Biochemist: The target is a DNA-binding transcriptional regulator of the MarR family, from Agromyces. Its sequence is: MSSAEEPLLEADDWTFFDGFVGMHFELARELDRRLQDDVGISQPDYGVLLTLFRTPERRLRPGALGEMMGWEKSRVSHHLTRMASRGLIERIECDTDGRGSLIVMTRLGRLAFLRATREHGRDIRTLFLDVLEPDERRAIADASARVRARIRELREAAAG
The starting binder, a 78-residue minibinder, is: MKELLKEFKDLIIKGTEDPDDKKDVKEFFELLEDYLGNKKFIKEILELFFELMADDIDDKEAKKEVNKVYKKIKKELE

Co-folded model of the target and the binder:
């Protein structure tokens, strides 16, 4: 019969986790800062524009957009109102039933989206991809997928 | 496809007067080269780009030529 030794989560585990979390927050903050400086939009603004772009007719009801972004209703309403006041999107009437509205990109929003796509991609390469070796990229991708799958699995079990 | 995209870019640049707009066009087409393997993405992003630039081309003859090449590109992306 083997006896099991239970390893303590000690300095090496803490060092790795602190480094990963620190890198994540610093990277996200720098990417957002550069996007704001270069294009004048935030990462959430870009997320809305990207979500509209990926939709076949580039129009969505606010509720559907919120579901795709993972946002609560009040956040969706507030954020879209701010984007509209800055001229990036507009609301048009849904002509099928006259209830509610559809969100579309304006000309300014489409220009901002195209510029952001160029600049954000460049920043991701410069700040993240270029400092990693190919095997490190693969290892991070594989590990990230496993962690995300574990989180979804545990969430689904708790909801059931 | 690369040759059609270069022709499209060159026609837009020829019809564009503002140097800053010319620079943006060049940088946009550099972005597209990284996505040549994703036909759906290229088709959709080119539609947005064409919508933005069509109003900026002043010469009616240049607009016709740009539109002709754009239609060829759309055909190849199907």
């Amino acid at each position: 019969m083997s006896s099991a030794e239970e390893p303590l989560l000690e300095a090496d585990d803490w060092t790795f986790f602190d480094g990963f979390v620190g890198m994540h927050f610093e990277l996200a903050r720098e990417l957002d800062r550069r996007l704001q400086d270069d294009v004048g939009i935030s990462q959430p603004d870009y997320g809305v524009l990207l979500t509209l772009f990926r939709t076949p007719e580039r129009r969505l009801r606010p509720g559907a957009l919120g579901e795709m972004m993972g946002w609560e209703k009040s956040r969706v309403s507030h954020h879209l109102t701010r984007m509209a006041s800055r001229g990036l999107i507009e609301r048009i009437e849904c002509d099928t039933d006259g209830r509610g509205s559809l969100i579309v990109m304006t000309r300014l929003g489409r220009l901002a989206f195209l510029r952001a796509t160029r600049e954000h991609g460049r920043d991701i390469r410069t700040l993240f991809l270029d400092v990693l070796e190919p095997d490190e990229r693969r290892a991070i991708a594989d590990a990230s997928a496993r962690v995300r799958a574990r989180i979804r699995e545990l969430r689904e079990a708790a909801a059931g | 496809m690369k040759e059609l995209l270069k022709e499209f870019k060159d026609l837009i640049i020829k019809g564009t007067e503002d140097p800053d707009d010319k620079k943006d066009v060049k940088e946009f087409f550099e972005l597209l080269e990284d996505y040549l393997g994703n036909k759906k993405f290229i088709k959709e992003i080119l539609e947005l780009f064409f919508e933005l630039m069509a109003d900026d081309i002043d010469d009616k003859e240049a607009k016709k030529e740009v539109n002709k090449v754009y239609k060829k590109i759309k055909k190849e992306l199907e």

Structural biologist: Every structure and binding effect we discuss is computed, not measured, and may turn out to be wrong.

Biochemist: The first candidate carries three changes: D24E, F41H and D55G. In the starting design, D24 on helix 2 forms a salt bridge with the target's R115, F41 on helix 3 lies against the target's F53, and D55, in a loop, forms a salt bridge with the target's R107. Could the trio boost the binder's affinity for the target?

Structural biologist: No, it is predicted to reduce binding, so the starting design remains the best design so far. The model gives no reliable pose for this candidate, so its new contacts can't be read. D55G removes a negative charge that faces an arginine, and F41H swaps a greasy ring for a more polar one. Either could hurt, but the three changes came together and the blame can't be divided.

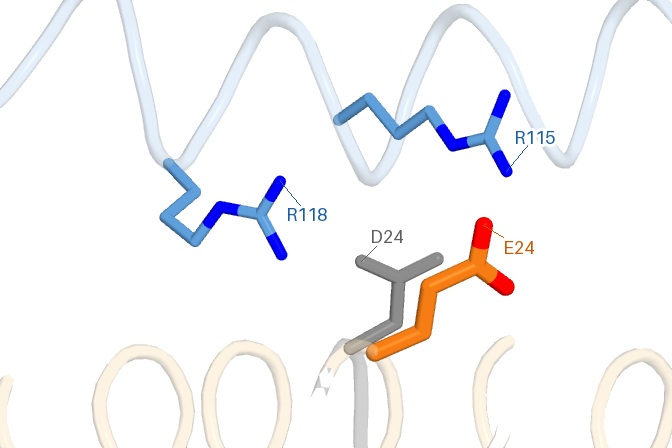
D24E, with the old side chain in gray, the new one in orange and the target's R115 and R118 in blue; the variant is laid onto the earlier design's pose. These views use one predicted model apiece and draw its polar contacts as dashes; the description keeps to bonds found in a majority of the models.

Biochemist: Now L52V alone, on the starting design. L52 sits on helix 3, where its backbone hydrogen-bonds to the target's R107 and its side chain rests on the target's R107, R110 and L114. Does the change strengthen how the binder holds onto the target?

Structural biologist: No, predicted binding stays roughly where it was, and the change is not carried forward. The pose is too uncertain to list contacts for V52. Valine is smaller than leucine but still hydrophobic, which may be why the swap is tolerated.

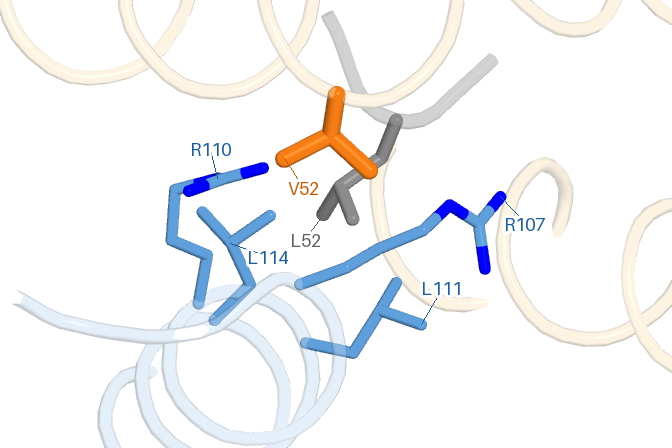
L52V, with the target's R107, R110, L111 and L114.

Biochemist: Next is F29Y. F29 is on helix 2 and has no lasting contact with the target. For this variant, which way does binding move?

Structural biologist: Upward: binding is predicted to improve, and F29Y becomes part of the best design so far. Y29 doesn't contact the target either. The differences lie elsewhere: the binder's F28 now rests on the target's L111, L114 and R115, while F49 loses its contact with L114 and D55 its salt bridge with R107. The benefit may come through F28, whose aromatic ring suits that greasy surface, but the contacts don't show how position 29 would cause it.

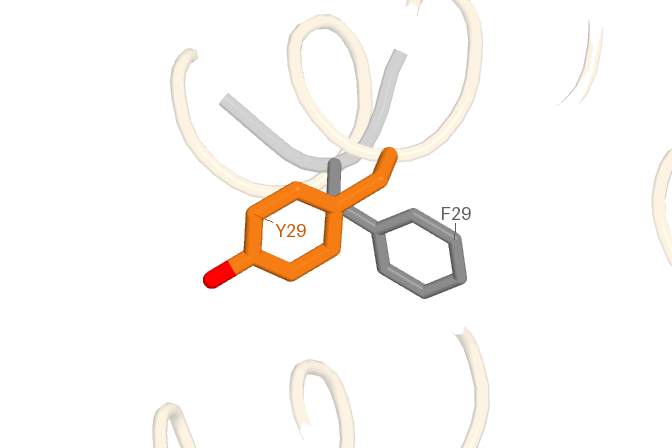
F29Y; no target residue is close enough to be drawn.

Biochemist: Consider L48Q. L48, on helix 3, is surrounded by the target's F53, R58, R110, F113 and L114. Does the change raise, lower or preserve binding?

Structural biologist: It lowers it, according to the prediction, and L48 stays. No trustworthy pose comes back for Q48. Glutamine is about as long as leucine but polar, so it is probably a poor match for a pocket lined by F53, F113 and L114.

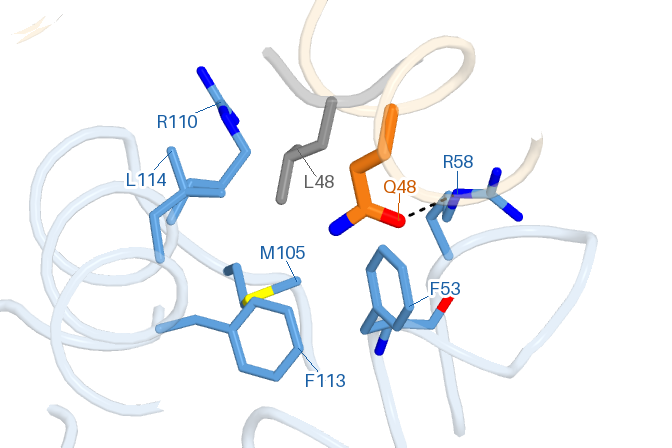
L48Q, with the target's F53, R58, M105, R110, F113 and L114.

Biochemist: Another trio: F28Y, E30R and E44T. On helix 2, F28 covers the target's L111, L114 and R115, and E30 both touches the target's R118 and forms a salt bridge with it. On helix 3, E44 leans on the target's F53. Could these changes together boost binding?

Structural biologist: No, they are predicted to weaken it by a large margin. The best design so far is unchanged. The new contacts can't be read with any confidence. E30R is the most drastic swap chemically, since it turns an attraction to R118 into a likely repulsion, but the trial doesn't isolate it from the other two.

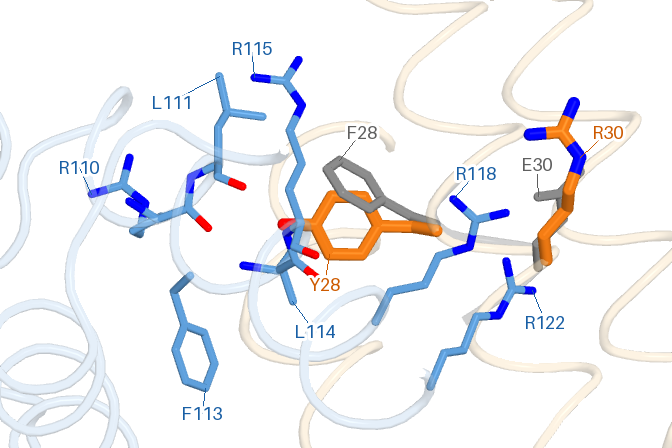
F28Y and E30R, laid onto the earlier design's pose, with the target's R110, L111, F113, L114, R115, R118 and R122.

Biochemist: Then D24P with L48V. D24 holds its salt bridge with the target's R115, and L48 fills the same pocket as before, among the target's F53, R58, R110, F113 and L114. Does the pair strengthen the binder's hold?

Structural biologist: No, predicted binding gets much weaker, and neither change is kept. The model settles on no dependable pose. Proline has no charge to offer R115 and fits badly within a helix, while valine fills less space than leucine. Which matters more is unresolved.

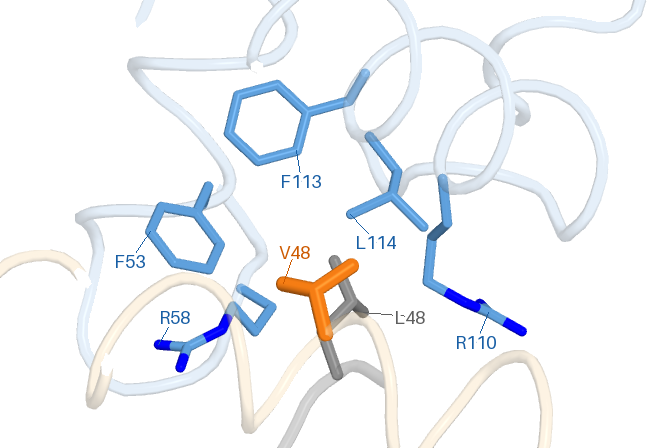
L48V, with the target's F53, R58, R110, F113 and L114.

Biochemist: Back to position 52 with L52M. L52 still makes its backbone hydrogen bond to the target's R107, and it now touches the target's R107, R110, L111 and L114. What direction does binding take?

Structural biologist: Downward: binding is predicted to deteriorate, so L52 stays. There is no pose firm enough to show what M52 touches. Methionine is also hydrophobic and similar in size, so simple chemistry doesn't explain the loss.

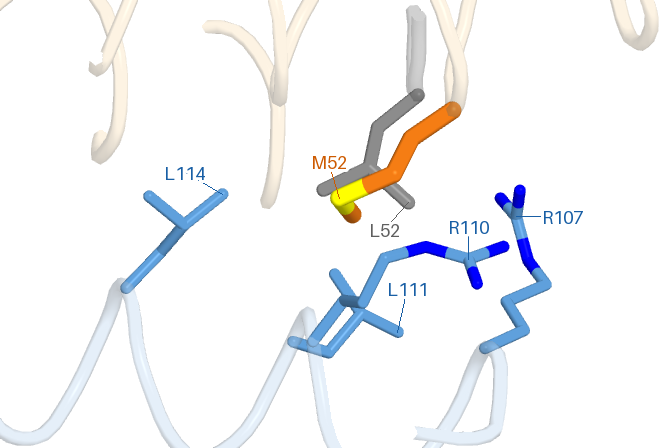
L52M, with the target's R107, R110, L111 and L114.

Biochemist: Consider E27D together with L48M. E27, on helix 2, forms a salt bridge with the target's R115, and L48 still sits among the target's F53, R58, R110, F113 and L114. Is binding raised, lowered or preserved?

Structural biologist: Raised, by the prediction, and both changes are carried forward. D27 now forms a salt bridge with the target's R118, touches it, and makes a backbone hydrogen bond to it. M48 keeps every contact that L48 had. Aspartate preserves the negative charge and methionine the greasy character, which fits the result, though the pair can't be credited separately.

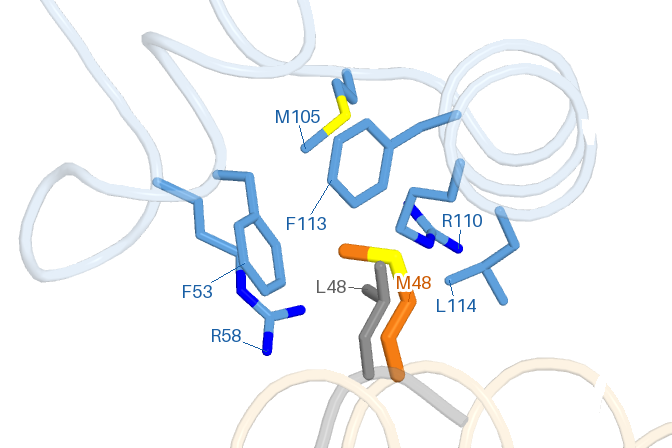
L48M, with the target's F53, R58, M105, R110, F113 and L114.

Biochemist: L52I next. L52 has the same contacts as before: the backbone hydrogen bond to the target's R107, and packing against R107, R110, L111 and L114. Could isoleucine there boost affinity?

Structural biologist: No, the model expects weaker binding, and L52 stays. I52 keeps the backbone hydrogen bond to R107 but touches only R110 and L111. The lost contacts could contribute, yet the smaller valine was predicted to hold level earlier, in the starting design, so contact alone is not a full explanation.

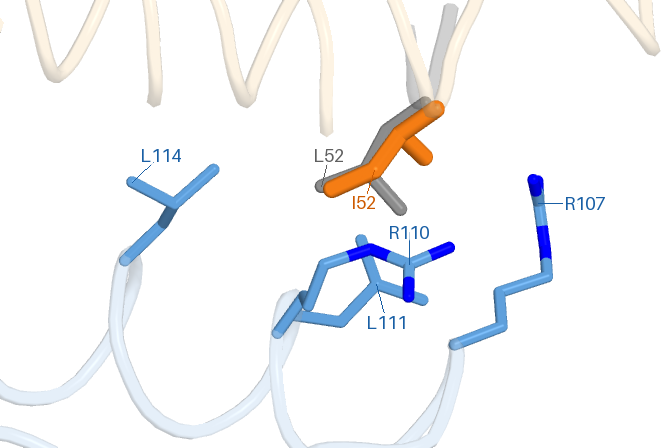
L52I, with the target's R107, R110, L111 and L114.

Biochemist: Now E51R. E51, on helix 3, forms a salt bridge with the target's R58. Does the change strengthen the hold on the target?

Structural biologist: No, binding is predicted to get far weaker, and E51 is retained. R51 has no pose worth interpreting. Here a single change carries the whole effect, and the likely reason is charge: an arginine facing R58 replaces attraction with repulsion.

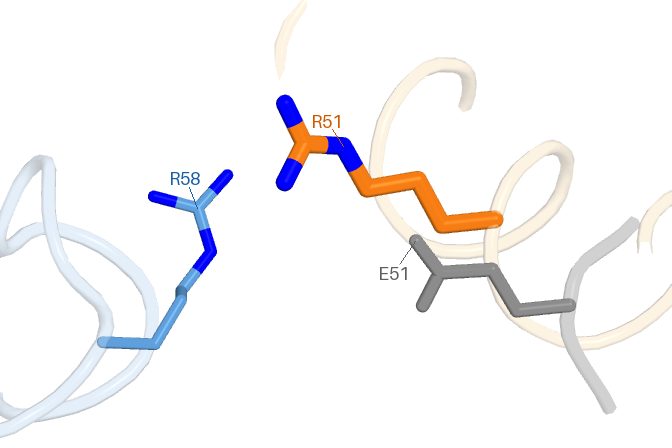
E51R, with the target's R58.

Biochemist: For D55E, in the loop, D55 has had no lasting contact with the target since F29Y came in. Which way does binding go?

Structural biologist: Upward: binding is predicted to improve, and D55E joins the best design so far. E55 makes no lasting contact either. The negative charge is kept on a slightly longer side chain, but the contacts don't explain the gain.

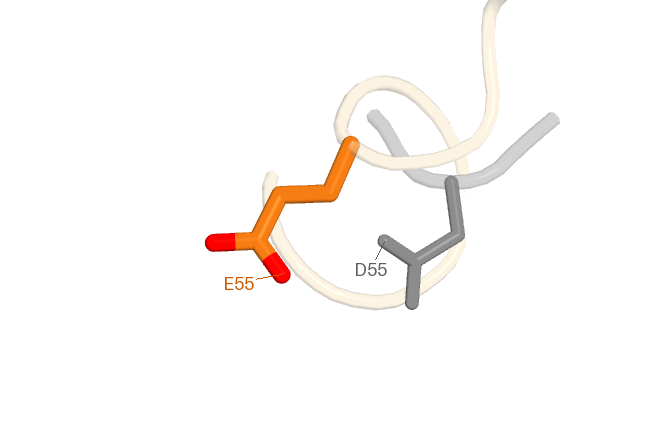
D55E, with the old binder laid onto the new pose; no target residue is close enough to be drawn.

Biochemist: Consider L46V. L46 is on helix 3 and has no lasting contact with the target. Does the change raise, lower or preserve binding?

Structural biologist: It lowers it sharply, the model predicts, so L46 stays. V46 doesn't reach the target either, so interface contacts can't account for the drop. The smaller side chain may disturb the binder's own packing, but that is a guess.

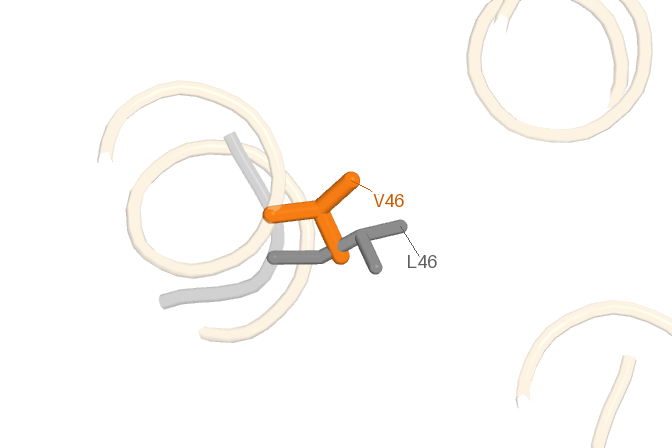
L46V; no target residue is close enough to be drawn.

Biochemist: Two tyrosines at once: F49Y and L52Y, both on helix 3. F49 only grazes the target's L114. L52 makes its backbone hydrogen bond to the target's R107 and rests on R107, R110, L111 and L114. Could the pair boost binding?

Structural biologist: No, predicted binding drops heavily, and neither change is kept. The pose is too doubtful to show where the tyrosines go. Tyrosine is bulkier than leucine and carries a polar hydroxyl, so it may not fit at 52, but F49Y could share the blame.

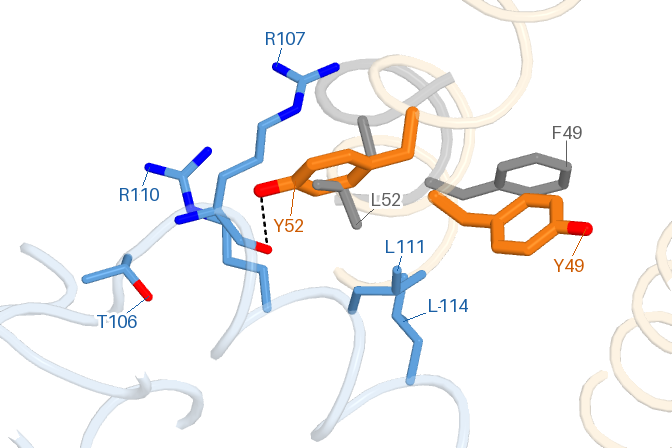
L52Y and F49Y, with the target's T106, R107, R110, L111 and L114.

Biochemist: Three changes on helix 3: E44K, I45L and L52V. E44 leans on the target's F53, I45 on F53 and L114, and L52 keeps the contacts just described. Does this set strengthen the hold?

Structural biologist: Yes, it is predicted to strengthen binding, and all three changes are carried forward. K44's side chain hydrogen-bonds to the backbone of the target's F53 and touches F53 and R54. L45 keeps F53 but loses L114. V52 keeps the backbone hydrogen bond to R107 and rests on R110 and L111. Elsewhere, the binder's D56 gives up a salt bridge with R107. The new bond from K44 may help, but the trial can't single it out.

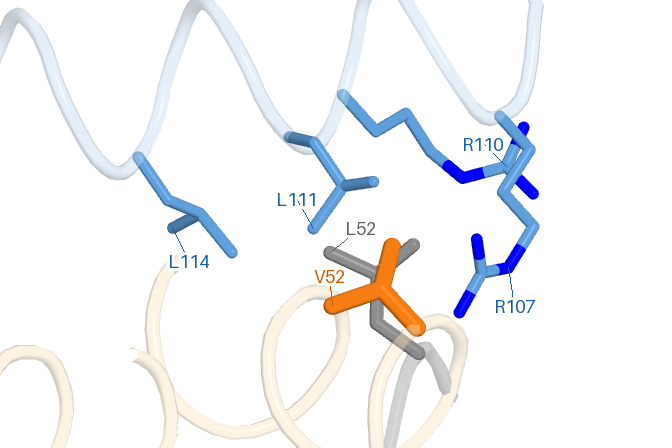
L52V, with the target's R107, R110, L111 and L114.

Biochemist: Now D27F with L31S, both on helix 2. D27 has its salt bridge and backbone hydrogen bond to the target's R118, though it also sits near the like-charged E119 of the target. L31 covers the target's L114, T117 and R118. What happens to binding?

Structural biologist: Downward: binding is predicted to deteriorate badly, and both original residues stay. F27 touches R115, R118 and E119, but S31 reaches only R118. A few contacts appear elsewhere: the binder's E30 with R118, Y35 with T117 and V52 with L114. They evidently don't compensate in the model. The pair gives up a charge that answers R118 and a greasy side chain, in shares we can't separate.

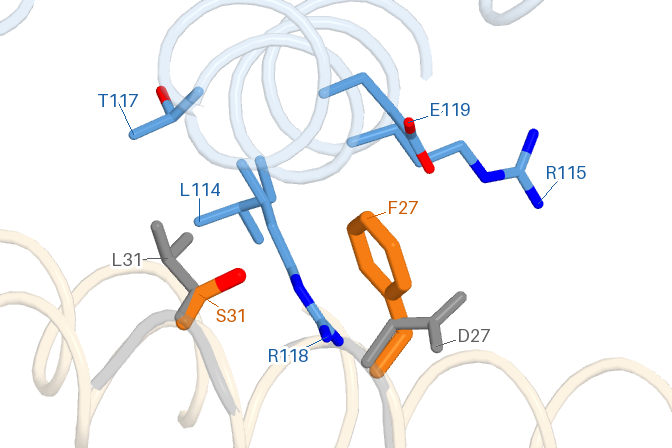
D27F and L31S, with the target's L114, R115, T117, R118 and E119.

Biochemist: Consider D20E. D20 is on helix 2, with no lasting contact to the target. Is binding raised, lowered or preserved?

Structural biologist: Preserved, as far as the model can tell, so the change is not adopted. E20 makes only a marginal contact with the target's R115. The charge is the same and the added reach seems to gain little.

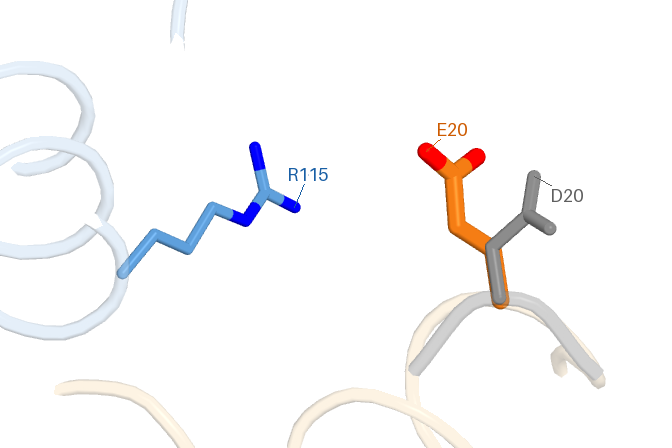
D20E, with the target's R115.

Biochemist: So which design comes out best overall?

Structural biologist: The one with E44K, I45L and L52V added to F29Y, E27D, L48M and D55E. It is predicted to bind far better than the starting design, and its modelled interface is confident. Its sequence is: MKELLKEFKDLIIKGTEDPDDKKDVKDFYELLEDYLGNKKFIKKLLEMFFEVMAEDIDDKEAKKEVNKVYKKIKKELE

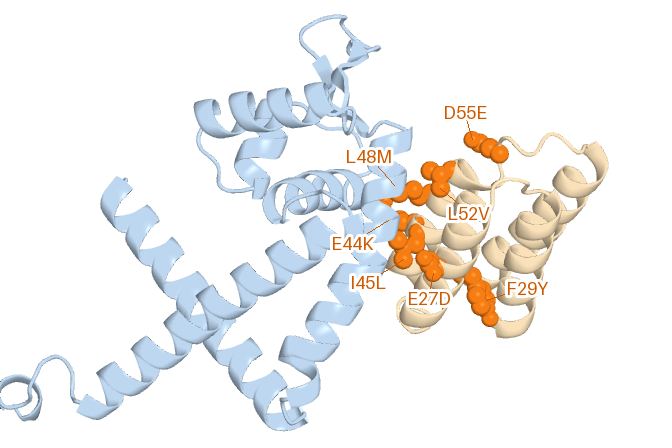
The whole final complex, with the target in pale blue, the binder in pale orange, and the side chains that differ from the start as orange spheres.

Biochemist: What does this target want from a binder?

Structural biologist: The predictions favor a greasy center ringed by negative charge. The center is position 48, which meets the target's F53, F113 and L114: leucine and methionine both appear to serve, while glutamine is predicted to weaken binding. F28, L31, F41 and L45 extend that greasy contact, although replacements at 28, 31 and 41 were only tried alongside other changes.

Around it, the target offers arginines, and acidic side chains suit them. E51 is the clearest case, since its reversal to arginine alone is predicted to be very costly. D24, D27 and E30 follow the same logic facing R115 and R118, with less certainty because their changes were grouped. Positive charge is not excluded everywhere: K44 sits beside F53 and R54 in the best design.

Position 52 is fussy. Valine is accepted, methionine and isoleucine are predicted to be worse, and the contacts don't say why. Finally, residues away from the interface deserve care: L46 is best left alone, and Y29 and E55 are favored without touching the target. What to avoid, then, is polarity at 48, an arginine at 51, and the assumption that a residue with no contact is free to change.